A minibinder against a spore germination immunoglobulin-like domain from Roseibium

The starting design is a 66-residue minibinder that lays one of its strands alongside a strand of its target, a bacterial spore germination immunoglobulin-like domain-containing protein from Roseibium. Every structure and outcome here is computed, and no binding measurement backs any of them.

Target sequence: MTAGFIRRRVAAGSVLAMCAVFPHWAAADPAAPTVPAPAPALVESFSQLDAAWASAPLAFTAADFAQAPARGFGKYQPRGSAVFAPGETMTVYVQPVGYGFTSSDAGLSYDIQASYRLIMPSGQVLAAEDKFASIQGTSRSEDRQAFTSMTFTFEGLPEGAYSLETTFTDAASGKQGIITLPFEIKAAK

Starting design: MEEIIKETEFEFDGKLIKIKETEDHVTFTVKNENGSVSVTLFPDSFLSREEMIRRFLKAMGIEEEE

Co-folded model of the target and the binder:
């Protein structure tokens, strides 16, 4: 019921000065807020998005090597190349979609756990880590702008081709999505 | 450059775990024999750094899940 900063004022006296024919005891309660309703077409589009999001697999609208870790949704510069020097830091930016939400008194939460595998063309796994991080957030609304930057360093890799596999598991729905990013290690001579 | 409030580093199950806390973010680093990965999360009034750290430790198997 409480809007936080609304103060009730009792106006027991003449309000509009002496011109009013209304009785003083008819003083009104605080006015209800006036909030424009969204257009019906916009509401329908949101409803269609909600249904599509819930039924979709876990997928990604961005998955790329980045120049540096992002500090916000969509706030990254693509690296433009998948060729790295030995030991060079490799940053991956991802934007998952289709993840689920859990409800609590704190709000609506998402939690997407990440694992990685470094793979040779032969299929041999050279490095791996399970559940090294979570993409997580909590809001009063379904926050559909989840993102993360993952920064990798692999010591002692010979020159050659590799694949970085990152597996994302949505805790709320159990959906899983896998990103495979090929890259090359090449030393300057 | 953000001021570091706290930096925790320890070994668990052959991995080096690093948790770096600043005023507006927390960075988790997991380093094993062959590779290292870091991720930065941004706590707020809805999801505290303490809860982010708790979830990280549970996911890594360092703390028991309740």
């Amino acid at each position: 019921m409480t809007a936080g900063f609304i103060r009730r004022r009792v106006a027991a006296g003449s309000v509009l000065a002496m011109c009013a024919v209304f009785p003083h005891w008819a003083a009104a309660d605080p006015a209800a807020p006036t909030v424009p309703a969204p257009a019906p077409a916009l509401v329908e589009s949101f409803s269609q998005l909600d249904a599509a999001w819930a039924s979709a697999p876990l997928a990604f609208t961005a998955a790329d090597f980045a120049q540096a870790p992002a500090r916000g949704f969509g706030k990254y510069q693509p690296r433009g190349s998948a060729v790295f020097a030995p030991g060079e830091t490799m940053t991956v930016y991802v934007q998952p979609v289709g993840y689920g939400f859990t409800s609590s008194d704190a709000g609506l939460s998402y939690d997407i756990q990440a694992s990685y595998r470094l793979i040779m063309p032969s299929g041999q796994v050279l490095a791996a880590e399970d559940k090294f991080a979570s993409i997580q957030g909590t809001s009063r609304s379904e926050d559909r702008q989840a993102f993360t930057s993952m920064t990798f360093t692999f010591e002692g890799l010979p020159e050659g081709a590799y694949s970085l596999e990152t597996t994302f598991t949505d805790a709320a729905s159990g959906k899983q999505g896998i990103i495979t990013l090929p890259f090359e290690i090449k030393a300057a001579k | 450059m953000e001021e570091i409030i706290k930096e925790t580093e320890f070994e668990f199950d052959g991995k080096l775990i690093k948790i770096k806390e600043t005023e507006d973010h927390v960075t988790f680093t997991v380093k094993n024999e062959n590779g290292s990965v870091s991720v930065t999360l941004f706590p707020d009034s809805f999801l505290s750094r303490e809860e982010m750290i708790r979830r990280f430790l549970k996911a890594m198997g360092i703390e028991e899940e309740e």

In the binder's fourth strand, Ser36 and Ser38 make backbone hydrogen bonds with the target's Thr153 and Thr151. Binder residues Val30, Val37, Val39 and Met60 gather around the target's Phe132, while Lys15 and Asn32 engage its Glu129. Farther along, the binder's Phe42 rests on the target's Arg71 and Phe147, and its Asp24 forms a salt bridge with that arginine. Binder loop residues Phe46 and Leu47 cover the target from Gln136 to Arg140.

(1) With A59L, predicted affinity rises. Alanine at this position in the binder's helix only grazes the target's Lys131, whereas leucine packs against Gln113, Lys131 and Ala133. The longer nonpolar side chain probably fills space that a methyl group leaves open. Although the binder's Leu47 loses contact with the target's Gly137, this variant becomes the best design so far.

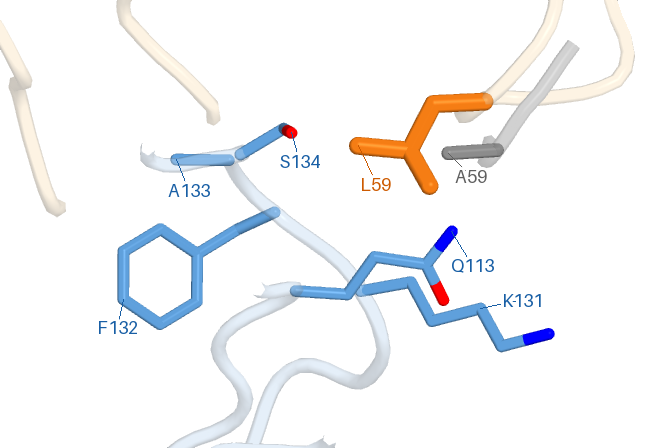
A59L beside the target's Gln113, Lys131 and Ala133, with the old side chain in gray, the new one in orange and target residues in blue. Dashes in these pictures mark polar contacts in a single prediction; the text goes by what most predictions agree on, which may be fewer bonds.

(2) The L41Q variant is predicted to bind far more weakly and is set aside. Leu41, in the binder's fourth strand, only brushes the target's Ser134 and Gln136, and with glutamine no reliable complex emerges. Such light contacts do not explain so large a loss.

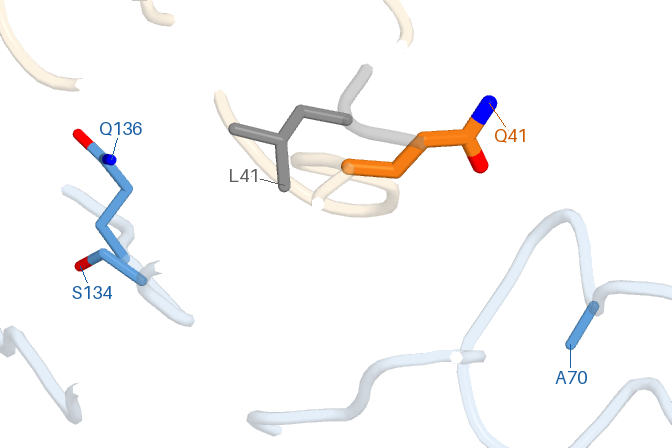
L41Q laid onto the earlier design's pose, near the target's Ser134 and Gln136.

(3) L47F is predicted to be harmless but brings no gain, so leucine stays. Both side chains at this binder loop position lie against the target's Gln136, and the aromatic ring finds no additional partner.

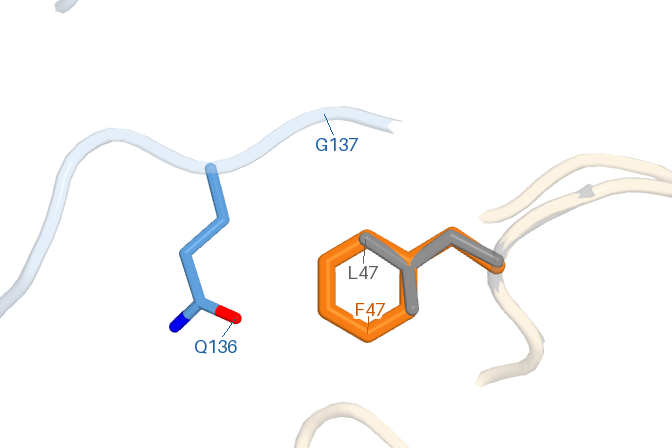
L47F beside the target's Gln136 and Gly137.

(4) N32R leaves predicted affinity about level and is not kept. In the binder's third strand, asparagine hydrogen-bonds to the target's Glu129 and the backbone of Ala128. Arginine trades both bonds for a salt bridge with Glu129, while the binder's Met60 picks up contact with the target's Phe132. The exchange appears to be an even one.

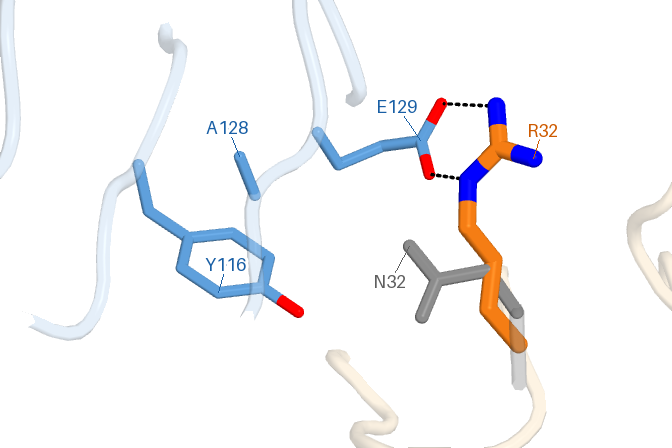
N32R with the target's Tyr116, Ala128 and Glu129.

(5) Combining V37L, S38N and L47T makes predicted affinity fall sharply, and the variant is discarded. Beforehand, the binder's Val37 packs among the target's Tyr116, Phe132 and Phe152, Ser38 pairs with Thr151, and Leu47 touches Gln136. Afterward, the binder cannot be placed with confidence. Valine and serine generally suit strands better than leucine and asparagine, so disturbed pairing is plausible, though no one substitution can be blamed.

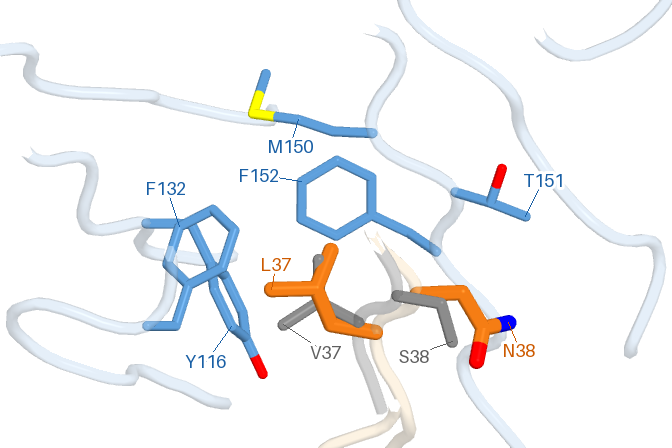
V37L and S38N near the target's Tyr116, Phe132, Thr151 and Phe152.

(6) N34Q performs about as well in silico as the best design so far. The longer amide in this binder loop reaches the target's Leu126 as well as Ala127, and the binder's Met60 again meets the target's Phe132. These extra contacts bring no evident benefit, and asparagine remains.

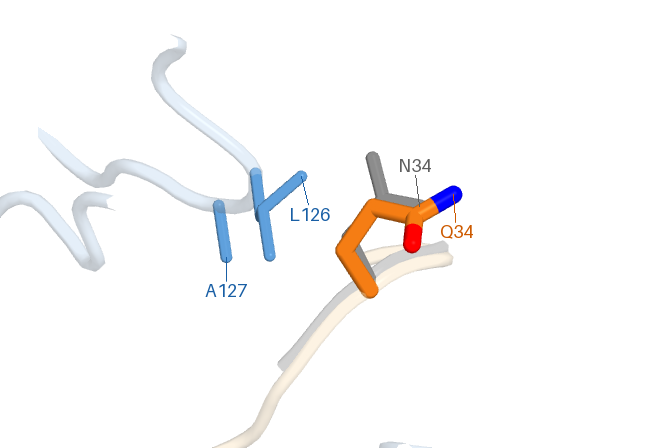
N34Q beside the target's Leu126 and Ala127.

(7) D24E is predicted to be neutral and is not adopted. Either acid in this binder loop forms a salt bridge with the target's Arg71, which suggests that the pairing tolerates an extra methylene. The binder's Leu59 also gains contact with the target's Ser134.

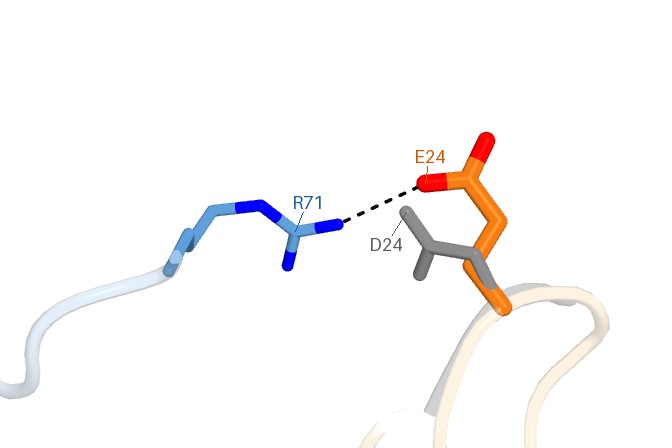
D24E with the target's Arg71.

(8) A variant carrying D24T, F42Q and L59I underperforms in silico and is dropped. The binder's Thr24 cannot sustain the salt bridge to the target's Arg71, and Gln42 replaces aromatic packing on Arg71 and Phe147 with a hydrogen bond to the arginine's backbone. In the helix, Ile59 keeps the target's Lys131 and adds Ser134 but loses Gln113 and Ala133. Any of these losses could outweigh the gains, which include a contact from the binder's Arg55 to the target's Gln136.

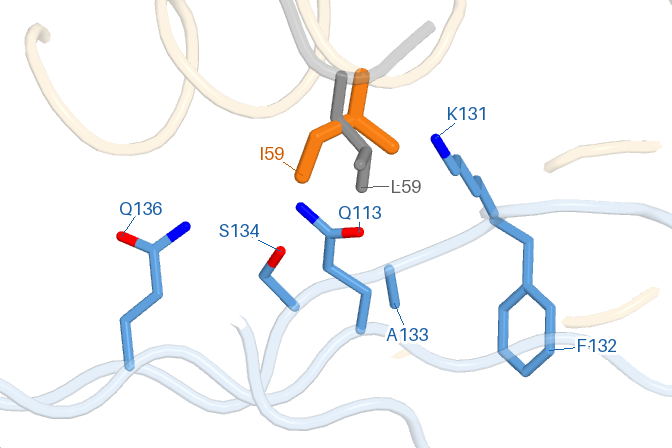
L59I near the target's Gln113, Lys131, Ala133 and Ser134.

(9) F42S, L47M and L59G together lower predicted affinity, and none is retained. The binder's Ser42 gives up the target's Arg71 and Phe147, Met47 merely skims Gln136 and Thr138, and Gly59 hardly reaches Lys131. The salt bridge from the binder's Asp24 also disappears, although its Asn34 gains the target's Leu126. Lost nonpolar packing is a likely cause, and glycine may also loosen the helix.

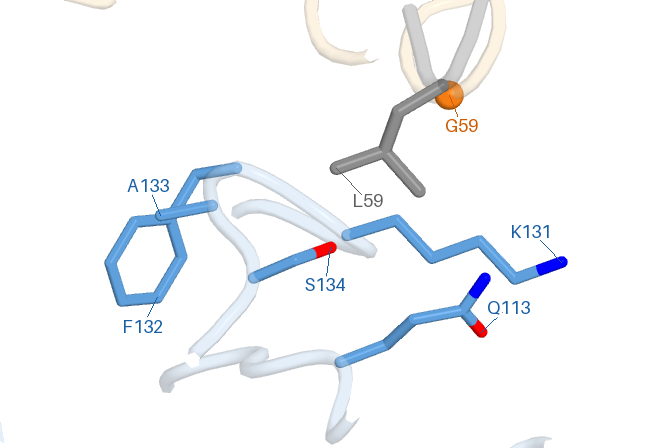
L59G near the target's Gln113, Lys131 and Ala133.

(10) With I17L, V39Y and T40Q, the binder is predicted to bind more tightly. In its fourth strand, Tyr39 keeps valine's packing on the target's Phe132 and Ala133, gives up Met150, and adds a hydrogen bond to the backbone of Ser134. Gln40 lightly touches the target's Pro69, Ala70 and Ser149, where threonine grazed only Ser149. Binder position 17 makes no lasting contact in either form. In the helix, Leu59 shifts from the target's Gln113 to Ser134, and Met60 meets Phe132. Tyrosine's mix of packing and hydrogen bonding is an attractive explanation, but the credit belongs to the set. All three pass into the new best design so far.

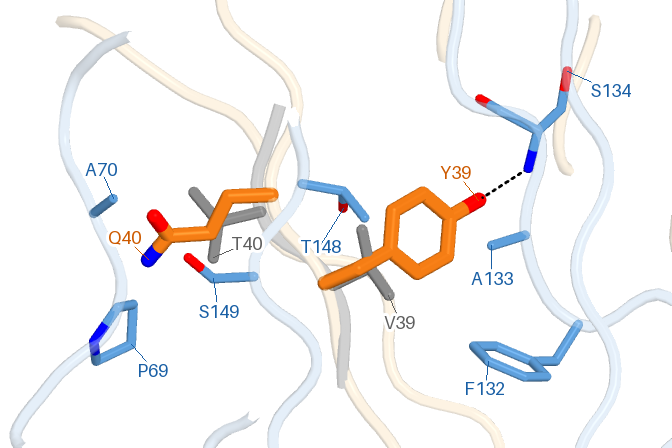
V39Y and T40Q with the target's Pro69, Ala70, Phe132, Ala133, Ser134 and Ser149.

(11) N34A, L41Q and L47N jointly leave predicted affinity about the same and are not carried forward. The binder's Ala34 still rests on the target's Ala127. Its Gln41 and Asn47 exchange packing on the target's Gln136 for contact with Ile135 and with Gly137 and Thr138, respectively, and hydrogen-bond to the backbones of Gln136 and Thr138. Since L41Q was so damaging in variant 2, its effect seems to depend on the surrounding substitutions.

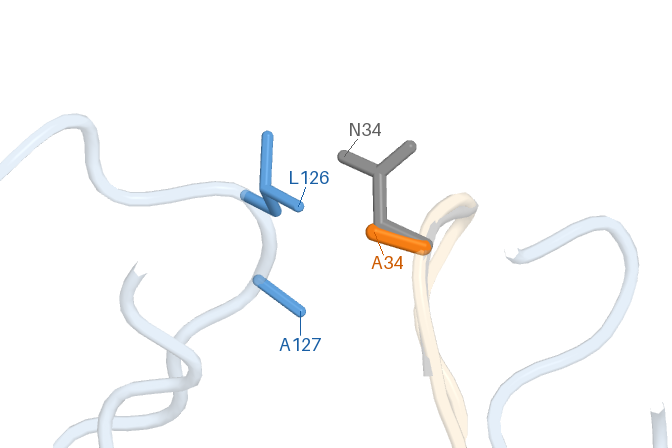
N34A beside the target's Leu126 and Ala127.

(12) The combination of S36D, F46E and L47V is far inferior by the computed score and is rejected. Before the change, the binder's Ser36 pairs with the target's Thr153, Phe46 covers Thr138, Ser139 and Arg140, and Leu47 lies on Gln136. The variant has no dependable pose. Aspartate is a poor strand former and glutamate lacks phenylalanine's broad nonpolar face, so either may contribute.

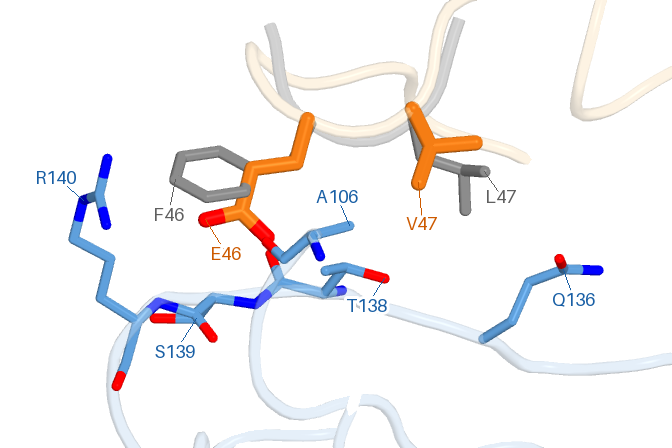
F46E and L47V laid onto the earlier design's pose, near the target's Gln136, Thr138, Ser139 and Arg140.

(13) Predicted affinity hardly moves with S45E, and serine stays. Neither side chain in this binder loop holds a steady contact with the target. Elsewhere, the hydrogen bond from the binder's Tyr39 moves from the backbone of the target's Ser134 to that of Phe132, and its Phe46 slips off the target's Arg140, at no apparent cost.

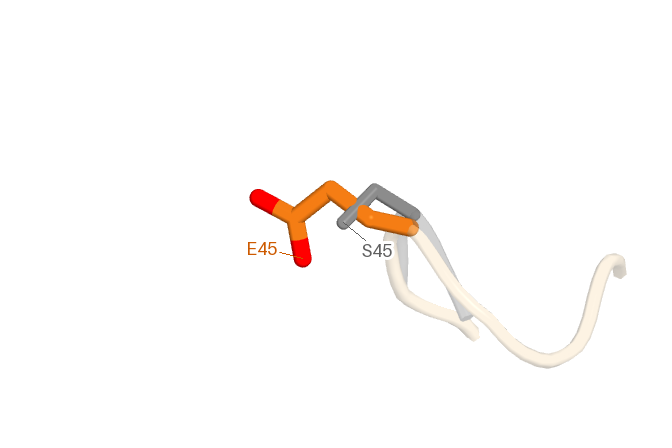
S45E, with no target residue close enough to be drawn.

(14) K20T, N34A and M52F are predicted to be harmless as a group, without earning a place. Binder position 20 has no steady target contact before or after, Ala34 keeps the target's Ala127, and Phe52 in the helix only just reaches Gln136. The binder's Leu47 spreads onto the target's Gly137 and Thr138, but the central contacts are essentially unchanged.

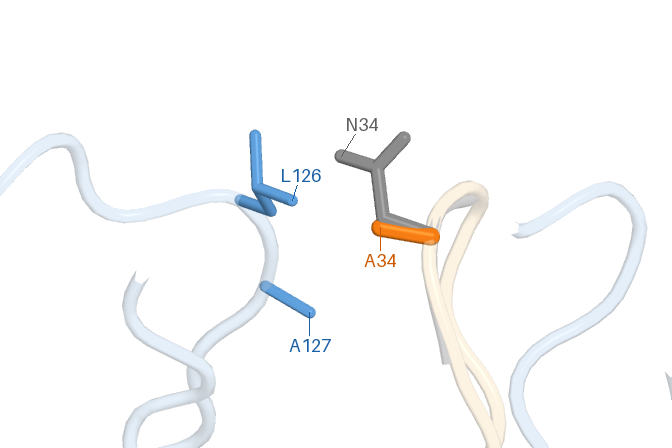
N34A near the target's Leu126 and Ala127.

(15) With N34D, F42V and F56P, predicted affinity falls steeply, and the variant is abandoned. Originally, the binder's Asn34 touches the target's Ala127, Phe42 packs on Arg71 and Phe147, and Phe56 grazes Phe132. No credible pose survives the changes. Proline may break the binder's helix and valine offers less surface than phenylalanine, but their effects cannot be separated from that of the new charge.

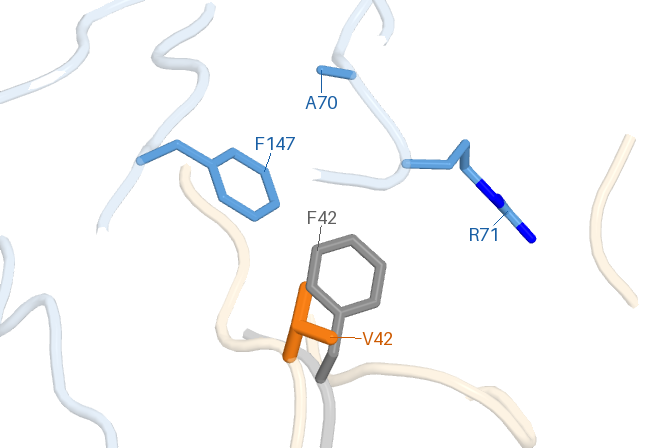
F42V laid onto the earlier design's pose, near the target's Ala70, Arg71 and Phe147.

(16) Y39L is predicted to be harmful, so tyrosine stays. Leucine packs on the target's Ala133 and Thr148, losing both the contact with Phe132 and the hydrogen bond to the Ser134 backbone. A salt bridge between the binder's Glu2 and the target's Arg71 goes too. This lone substitution suggests that the ring and hydroxyl offer something an aliphatic side chain cannot, and it supports a role for tyrosine in variant 10.

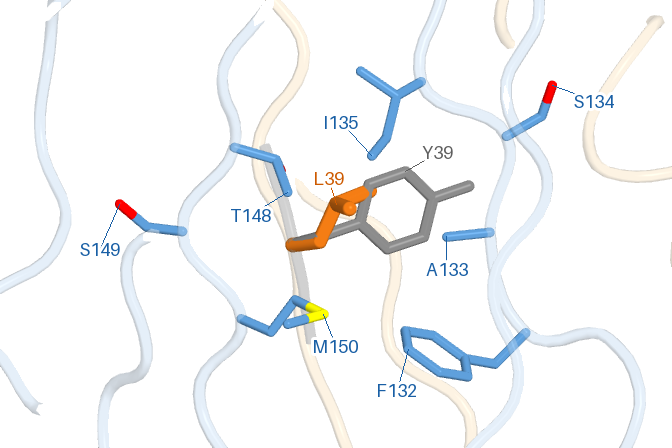
Y39L among the target's Phe132, Ala133, Ser134 and Thr148.

(17) The S36Y variant is predicted to bind more weakly and is not kept. Tyrosine in the binder's fourth strand preserves the backbone hydrogen bond with the target's Thr153 and adds packing on the same residue. These contacts do not account for the decline, though a bulky ring may be awkward at this end of the paired strands.

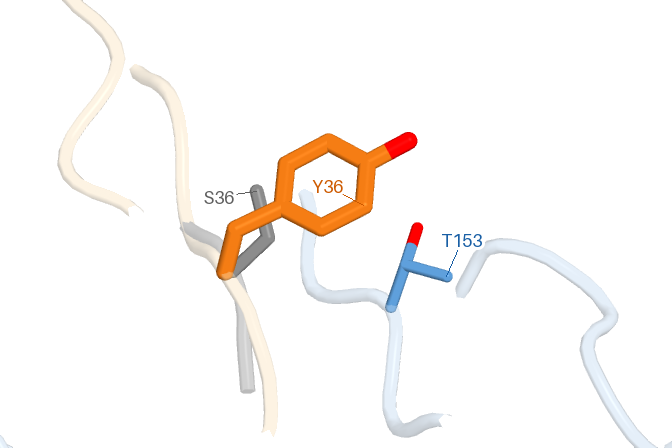
S36Y beside the target's Thr153.

(18) L47N roughly matches the best design so far in silico and does not replace it. Asparagine in this binder loop leaves the target's Gln136 to pack on Gly137 and Thr138 and hydrogen-bond to the Thr138 backbone. The binder's Leu59 regains the target's Gln113, while its Arg55 loses a hydrogen bond to Gln136. Polar and nonpolar contacts seem to serve about equally here.

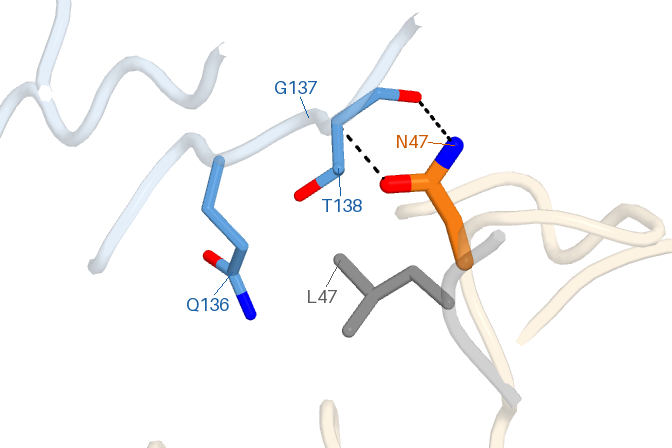
L47N with the target's Gln136, Gly137 and Thr138.

The best design overall is variant 10, carrying A59L, I17L, V39Y and T40Q. It is predicted to bind far more tightly than the starting design, and its interface is modelled with confidence.

Final design: MEEIIKETEFEFDGKLLKIKETEDHVTFTVKNENGSVSYQLFPDSFLSREEMIRRFLKLMGIEEEE

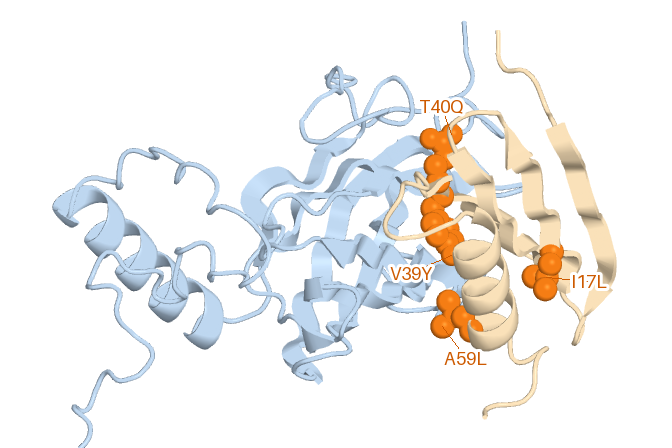
The whole final complex, with the target in pale blue, the binder in pale orange and the side chains that differ from the start as orange spheres.

For this target, the predictions favor a binder strand that pairs with Thr151 and Thr153 through serines at positions 38 and 36, with Val37 between them packing on the target's Tyr116, Phe132 and Phe152. Binder residues Val30 and Met60 complete the cover over Phe132. Position 39 does better with tyrosine than leucine, apparently by combining packing with a bond to the target's backbone. Position 59 does better with leucine than alanine against the target's Lys131 and Ala133.

Around this core, the favored design pairs its Lys15 and Asn32 with the target's Glu129, and its Glu2 and Asp24 with Arg71. Arginine at 32 and glutamate at 24 serve about as well. It also keeps phenylalanines at 42 and 46, although these were replaced only in groups, all of which fared worse. Binder positions 34, 45 and 47 accept some variety without predicted gain. The predictions argue against tyrosine at 36 and counsel caution with glutamine at 41, proline or glycine in the helix, and combined changes that disturb the pairing strand or strip the aromatic loop contacts.